Fitting a two-helix minibinder to a toprim domain protein

A tryptophan sits in a loop at one edge of this binding site, on a toprim domain-containing protein from Lysinibacillus. Nearby lie leucines, a proline and an isoleucine, and alongside them runs a helical stretch that mixes greasy and charged side chains. Every structure here is modelled, and every change in binding is a computer's prediction, with no measurement behind it.

The target, possibly one domain of a larger protein: MGKIAILAEKPSQARAYADAFKIKQKEKVFIELEPCSTFPEGAVITWAVGHLVELKEPKEYQKEWEKWSLGSLPIIPQKFEDKVVSKMYTQFNAVKKIFSDPQVTMIYNCCDSEREGSNIFYSLLKMTKVNKPVKRLWINSLEVEEIRKGFNNMQGNERDLLMYQEAKTRQISDWLVGMSATR

The starting binder: MSRRERRRAQRRWGRRMAEALRARQDEVFEEDASDPSISPEEVLRRTLREVIELLRRMAAKFKRRFA

The two are predicted to dock like this:
């Protein structure tokens, strides 16, 4: 019922989504859509640019982990944490502001329909600390009619959450191997 | 052991650890993810617990070999 926030995985994807509807305004970090039958209260499209967040480095947990040493193994934090990629703060802050807007009542995960897209979205959402309902766009192409059909048939995010958990675990496993074994 | 031989052995061990961790991750995730009574967050927590446990065992073995 309220305004929808849409996250695309990258700017080109966001532009393709916006072009399927009537654009109200186009800004550096978001595109706003006019109200329409698909978005009765309008929508705001924003995007990731690759990874806006990443896993913290070993030194950000303990200073002793900055330099690899046999005595420090295994490098395992008690709790894995993400951080905002330092050069991406402008886009991260735009996403957080849009997701937090009181007029926004629901967020659409419109990243690629793959495990990496799920990880990008949920890692970012967690970092914003926003707690709003999420739905998932499921489409196979950026053809205009498929985009319109997809936005008129948004899906629940139960499968998307499982995809996120698998991708996040693999990301963490890769981090563990890289920090403990590849030096 | 020479410095070159040490680095080669450590890289071999790293590859074995990565393979074992990924295999364990896939095994636990596939089992738990197919169970509708287990929430997505619980699947992650269980998978990480098993992977970390394996990493600790392999790291202890690594330290004994290369200490």
């Amino acid at each position: 019922m309220g305004k929808i926030a849409i996250l695309a995985e990258k700017p080109s994807q966001a532009r393709a989504y916006a072009d399927a509807f009537k654009i109200k305004q186009k800004e550096k970090v978001f595109i706003e859509l006019e109200p329409c039958s698909t978005f009765p209260e309008g929508a705001v499209i924003t995007w990731a640019v690759g990874h806006l967040v990443e896993l913290k480095e070993p030194k950000e947990y303990q200073k002793e982990w900055e330099k690899w040493s046999l005595g420090s193994l295994p490098i395992i934090p008690q709790k894995f944490e993400d951080k905002v990629v330092s050069k991406m703060y402008t886009q991260f802050n735009a996403v957080k502001k849009i997701f937090s807007d009181p007029q926004v009542t629901m967020i659409y995960n419109c990243c690629d329909s793959e495990r990496e897209g799920s990880n990008i979205f949920y890692s970012l959402l967690k970092m914003t600390k926003v707690n709003k309902p999420v739905k998932r766009l499921w489409i196979n192409s950026l053809e205009v009619e498929e985009i319109r059909k997809g936005f008129n048939n948004m899906q629940g995010n139960e499968r998307d959450l499982l995809m996120y958990q698998e991708a996040k675990t693999r990301q963490i496993s890769d981090w563990l191997v890289g920090m403990s074994a590849t030096r | 052991m020479s410095r070159r031989e040490r680095r080669r052995a450590q890289r071999r061990w790293g590859r074995r650890m990565a393979e074992a961790l990924r295999a364990r991750q896939d095994e636990v995730f596939e089992e738990d993810a197919s169970d509708p009574s287990i929430s997505p967050e619980e699947v992650l927590r269980r998978t990480l617990r098993e992977v970390i446990e394996l990493l600790r065992r392999m790291a202890a073995k690594f330290k004994r070999r290369f200490a």

The binder has 67 residues, so any number above that belongs to the target. Its first helix lies along the target's helical stretch, with Phe29 against Leu162, Gln165 and Glu166, and Asp26 forming a salt bridge with Arg170. Its second helix runs from the target's Leu161 to Leu70. Each round edits the parent sequence, meaning the best design so far, and is compared with it.

What happens with R56S and A59P, both in the second helix? Predicted affinity falls, and the parent sequence stays. Arg56 rests on the target's Ile76 and Ala59 on Pro74, but the variant has no reliable pose to compare. Serine has little reach and proline disrupts helical hydrogen bonding, so either could be responsible.

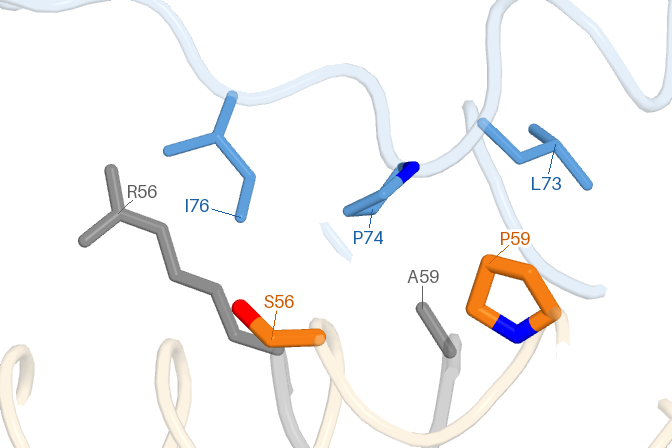
A59P and R56S near the target's Leu73, Pro74 and Ile76, with old side chains in gray, new ones in orange and target residues in blue. Each close-up shows one of several predicted models, with close polar atoms joined by dashes; the text follows the consensus of the predictions, so the two can differ.

How do L55E and A59N fare in the same region? Predicted affinity falls sharply, and both are discarded. Leu55 ordinarily nestles among the target's Pro74, Ile76 and Leu176, with Ala59 also touching Pro74. The variant cannot be placed with confidence, plausibly because a charge and an amide give up their water for little return on this greasy patch.

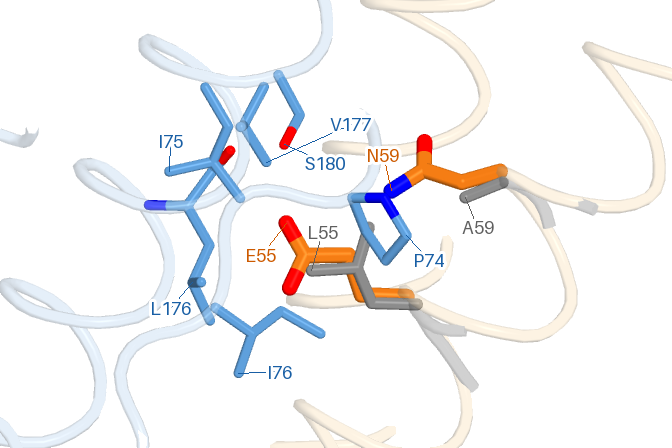
L55E and A59N, with the variant laid onto the earlier pose, near the target's Pro74, Ile76 and Leu176.

What about F29G in the first helix with L44Q in the second? Predicted affinity rises, and this becomes the parent sequence. Gly29 keeps none of the ring's steady contacts. Where Leu44 touched the target's Gln165 and Thr169, Gln44 lies against Glu166, Thr169 and Arg170, polar neighbors that may suit an amide. The whole binder also shifts, bringing Met17 onto Leu73 and breaking Arg22's salt bridge with Asp174, so neither edit can be credited separately.

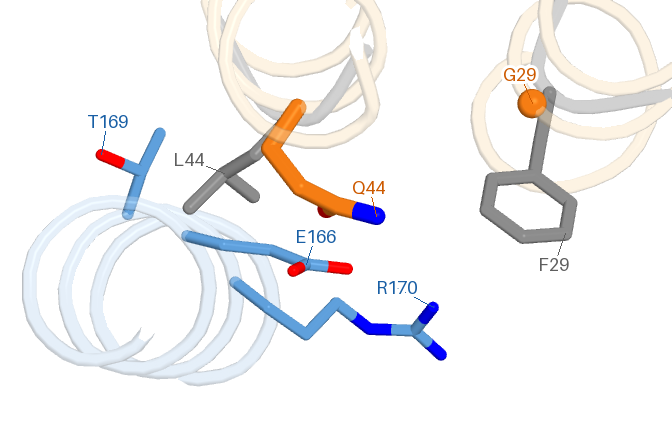
L44Q and F29G, with the old binder laid onto the new pose, near the target's Glu166, Thr169 and Arg170.

Does F66M, near the binder's tail, make a difference? Predicted affinity rises, and the edit is carried forward. Both side chains touch the target's Leu70, so that contact alone does not explain the gain. Flexible methionine may let the binder settle differently: the pose moves again, with Gln10 reaching the target's Trp68, Trp13 meeting Leu73, and Met17 moving to Val177.

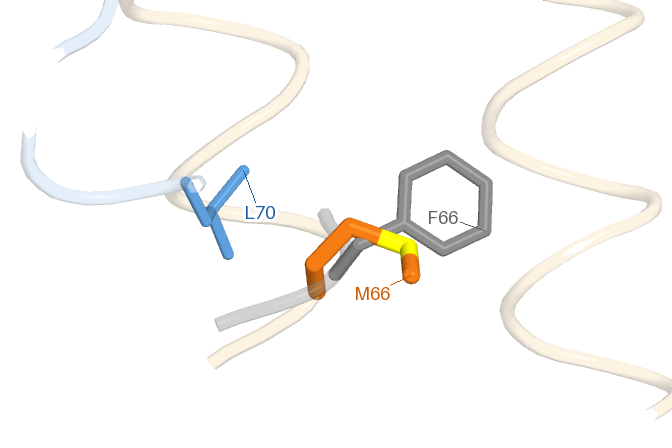
F66M beside the target's Leu70, with the old binder laid onto the new pose.

What comes of combining A18G, Q25L, G29F and A59I? Predicted affinity rises, and all four enter the parent sequence. The restored Phe29 again covers the target's Leu162, Gln165 and Glu166, while Ile59 reaches Leu73 as well as Pro74. Leu25 gives up glutamine's hydrogen bond to Ser173 but stays against Thr169 and Arg170, and Gly18 only grazes Val177, where alanine had packed. Added nonpolar contact is a reasonable explanation, though the edits' shares are unknown.

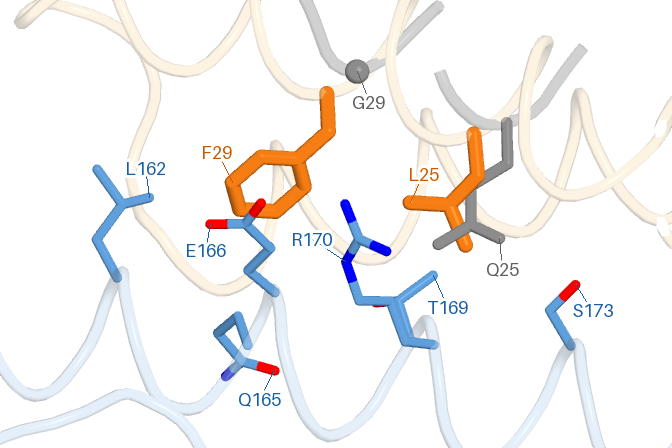
Q25L and G29F near the target's Leu162, Gln165, Glu166, Thr169, Arg170 and Ser173.

And two methionines, L21M and V43M? Predicted affinity falls, so neither is kept. Met21 sits more firmly on the target's Val177 than leucine does, and position 43 makes no lasting contact either way. Elsewhere, Arg22 loses a salt bridge with Asp174 that had re-formed in the parent sequence, and Leu25 leaves Thr169. Other contacts appear, however, and the cause is unclear.

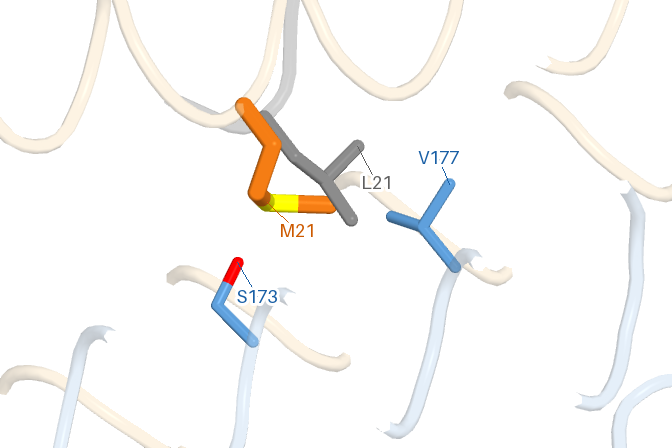
L21M near the target's Ser173 and Val177.

How does the design respond to F29Y and P40Y? The fall in predicted affinity is steep, and the parent sequence stands. Tyr29 gains a hydrogen bond to the target's Gln165 but loses Leu162. Tyr40 touches Leu161 and Leu162 just as proline does, while Leu48 comes away from Phe80. The new hydrogen bond may be poor compensation for the lost hydrophobic packing.

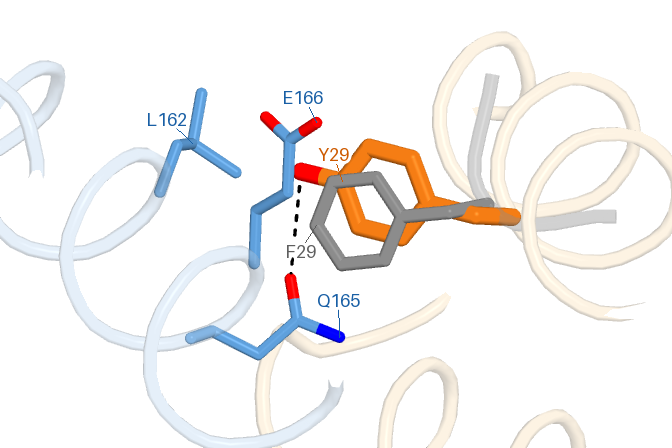
F29Y near the target's Leu162, Gln165 and Glu166.

What if F29Y comes with L21F, R22I and R56L? Predicted affinity falls a long way, and the set is dropped. Tyr29 holds only the target's Glu166. Phe21 packs against Val177, Leu56 trades Ile76 for Pro74, and Ile22 makes no steady contact, giving up both arginine's salt bridge with Asp174 and its unfavorable closeness to Arg170. Any of these might contribute.

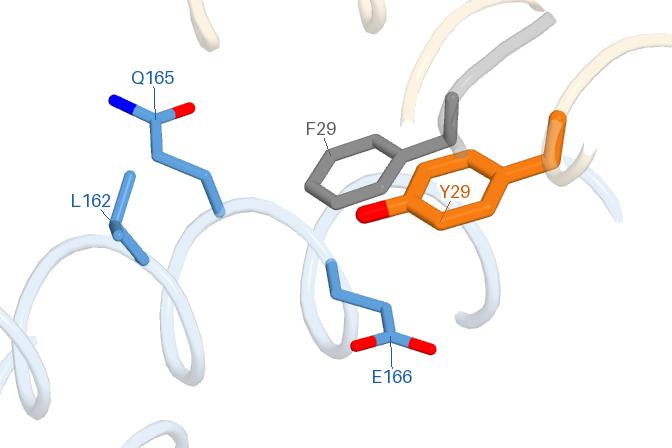
F29Y, from this four-edit variant, near the target's Leu162, Gln165 and Glu166.

Where do F29I and R56Y lead? They bring a large fall in predicted affinity and go no further. Tyr56 keeps the target's Ile76 and adds Pro74, but Ile29 merely brushes Glu166 and Arg170. A short, branched side chain seems unable to span the surface that phenylalanine covers, although the tyrosine could share the blame.

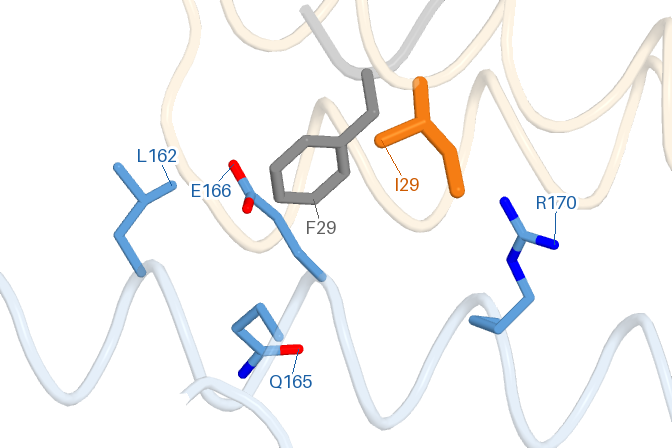
F29I near the target's Leu162, Gln165, Glu166 and Arg170.

What does F29Y do alongside Q44N? Predicted affinity falls far below that of the parent sequence, which is retained. Asn44 keeps glutamine's current contact with the target's Gln165 and adds a hydrogen bond to Thr169. Tyr29 holds only Glu166, while Pro40 loses Leu161 and Leu48 loses Phe80. Tyrosine has now missed Leu162 with three different sets of partners, which suggests that its hydroxyl changes how the ring sits.

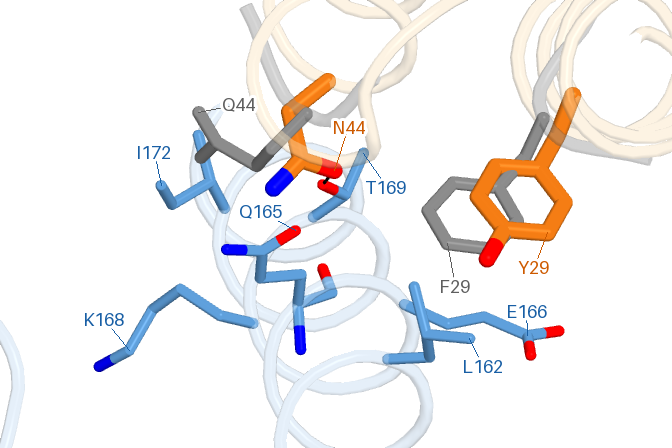
F29Y and Q44N near the target's Leu162, Gln165, Glu166 and Thr169.

How about A33L, P40D, L48V and F62L together? Predicted affinity falls heavily, and none is adopted. In the parent sequence, Ala33 touches the target's Leu162, Pro40 meets Leu161 and Leu162, Leu48 contacts Phe80 and Ile172, and Phe62 rests on Leu70. No dependable pose emerges for the variant. Putting a charge beside leucines while shrinking two hydrophobic side chains could account for that.

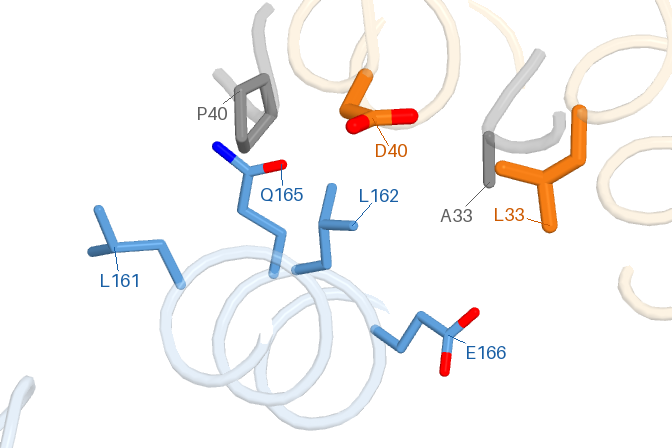
P40D and A33L near the target's Leu161, Leu162, Gln165 and Glu166.

What do Q10R and W13L do, early in the first helix? Predicted affinity rises, giving a new parent sequence. Gln10 had only skimmed the target's Trp68, Ala181 and Thr182. Arg10 lies against the tryptophan and hydrogen bonds to the backbone of Ala181 and Arg183, work that suits a long side chain tipped with hydrogen bond donors. Leu13 settles onto Ala181, which Trp13 had only grazed. Both edits may help.

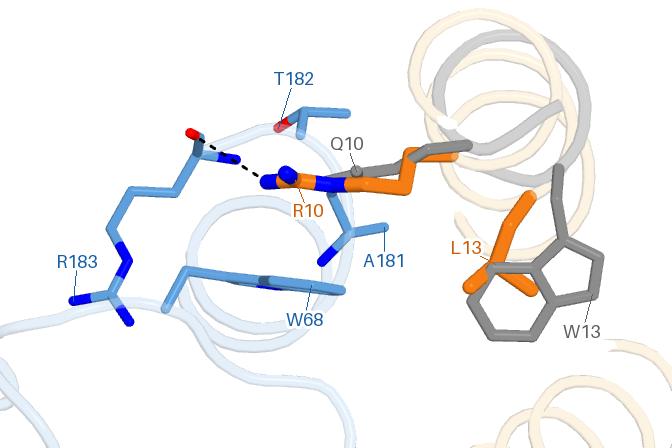
Q10R and W13L near the target's Trp68, Ala181, Thr182 and Arg183.

What follows from L13V, E41M, R56H and I59L? Predicted affinity falls markedly, leaving the parent sequence in place. The shorter Val13 no longer holds the target's Ala181, and Leu59 keeps Pro74 but loses Leu73. His56 adds Pro74 to its Ile76 contact, and Met41, like glutamate, hardly reaches Gln165. Arg10 also loses its backbone hydrogen bonds, so the binder may be loosening in several places.

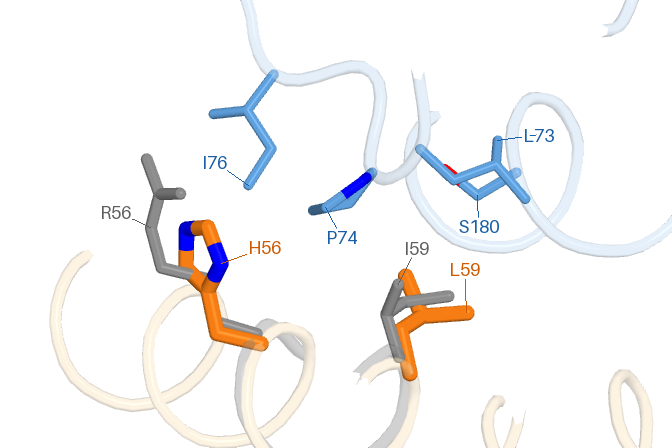
I59L and R56H near the target's Leu73, Pro74 and Ile76.

What is the effect of R10P with F29N? Predicted affinity falls steeply, and the pair is set aside. Pro10 lacks arginine's reach and donors, and just brushes the target's Ala181 and Thr182. Asn29 hydrogen bonds to Glu166 but gives up the ring's packing. Contacts weaken at both ends of the first helix, which likely explains the drop.

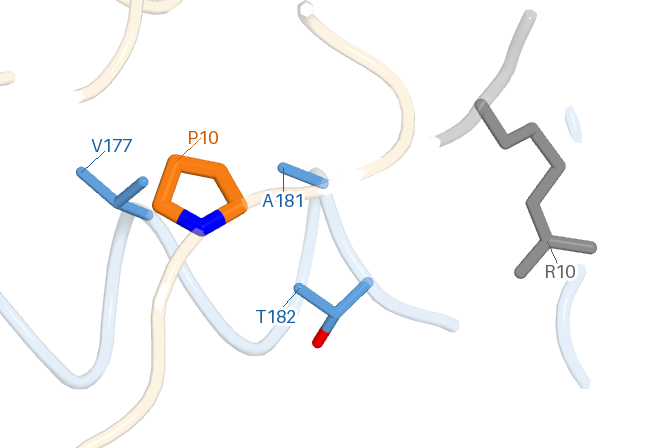
R10P, with the old binder laid onto the new pose, near the target's Val177, Ala181 and Thr182.

How do V43I and F62Y compare? Predicted affinity is essentially unchanged, so the parent sequence stays. Ile43 comes just within reach of the target's Leu162, where valine had no steady contact, and Tyr62 rests on Leu70 as phenylalanine does. The hydroxyl appears to be tolerated here.

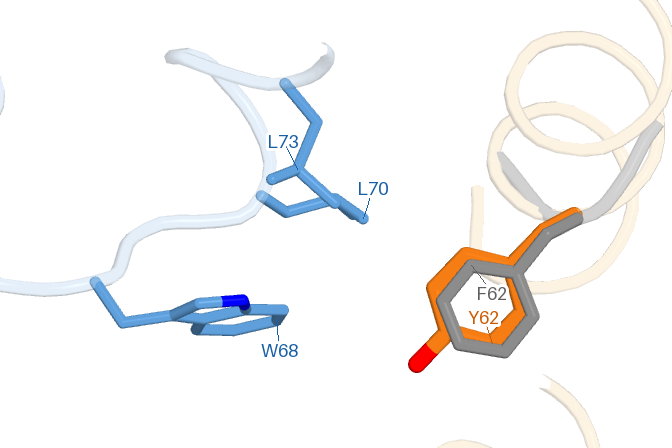
F62Y near the target's Trp68, Leu70 and Leu73.

The best design overall comes from the Q10R and W13L round, and also carries A18G, Q25L, L44Q, A59I and F66M, with Phe29 restored. Its modelled interface is confident, and its predicted affinity is far above that of the starting binder.

Its sequence: MSRRERRRARRRLGRRMGEALRARLDEVFEEDASDPSISPEEVQRRTLREVIELLRRMIAKFKRRMA

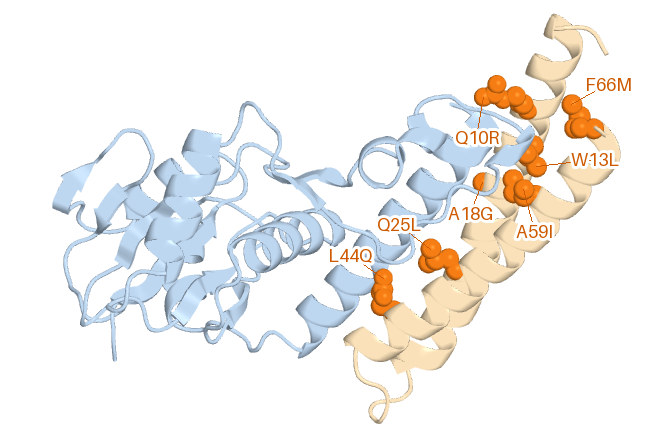
The final complex, with the target pale blue, the binder pale orange and side chains that differ from the start as orange spheres.

For this target, the predictions favor a largely hydrophobic second helix: Pro40 on the target's Leu161 and Leu162, Leu48 on Phe80 and Ile172, Leu55 on Ile76 and Leu176, Ile59 on Leu73 and Pro74, and an aromatic residue at 62 with Met66 on Leu70. Gln44 offers an amide beside Gln165, and Arg56 lies on Ile76.

On the first helix, they favor Arg10 against the target's Trp68 and nearby backbone, Leu13 on Ala181, Met17 on Val177, and Leu25 and Asp26 beside Arg170. Phenylalanine is the best-supported choice at 29, although glycine appeared there in an early improvement.

The predictions argue against tyrosine, isoleucine or asparagine at 29, proline at 10 or 59, polar side chains at 40, 55 or 59, and replacing Arg56. Those edits all came in combinations, so each is a caution that would need a single-edit variant to confirm it.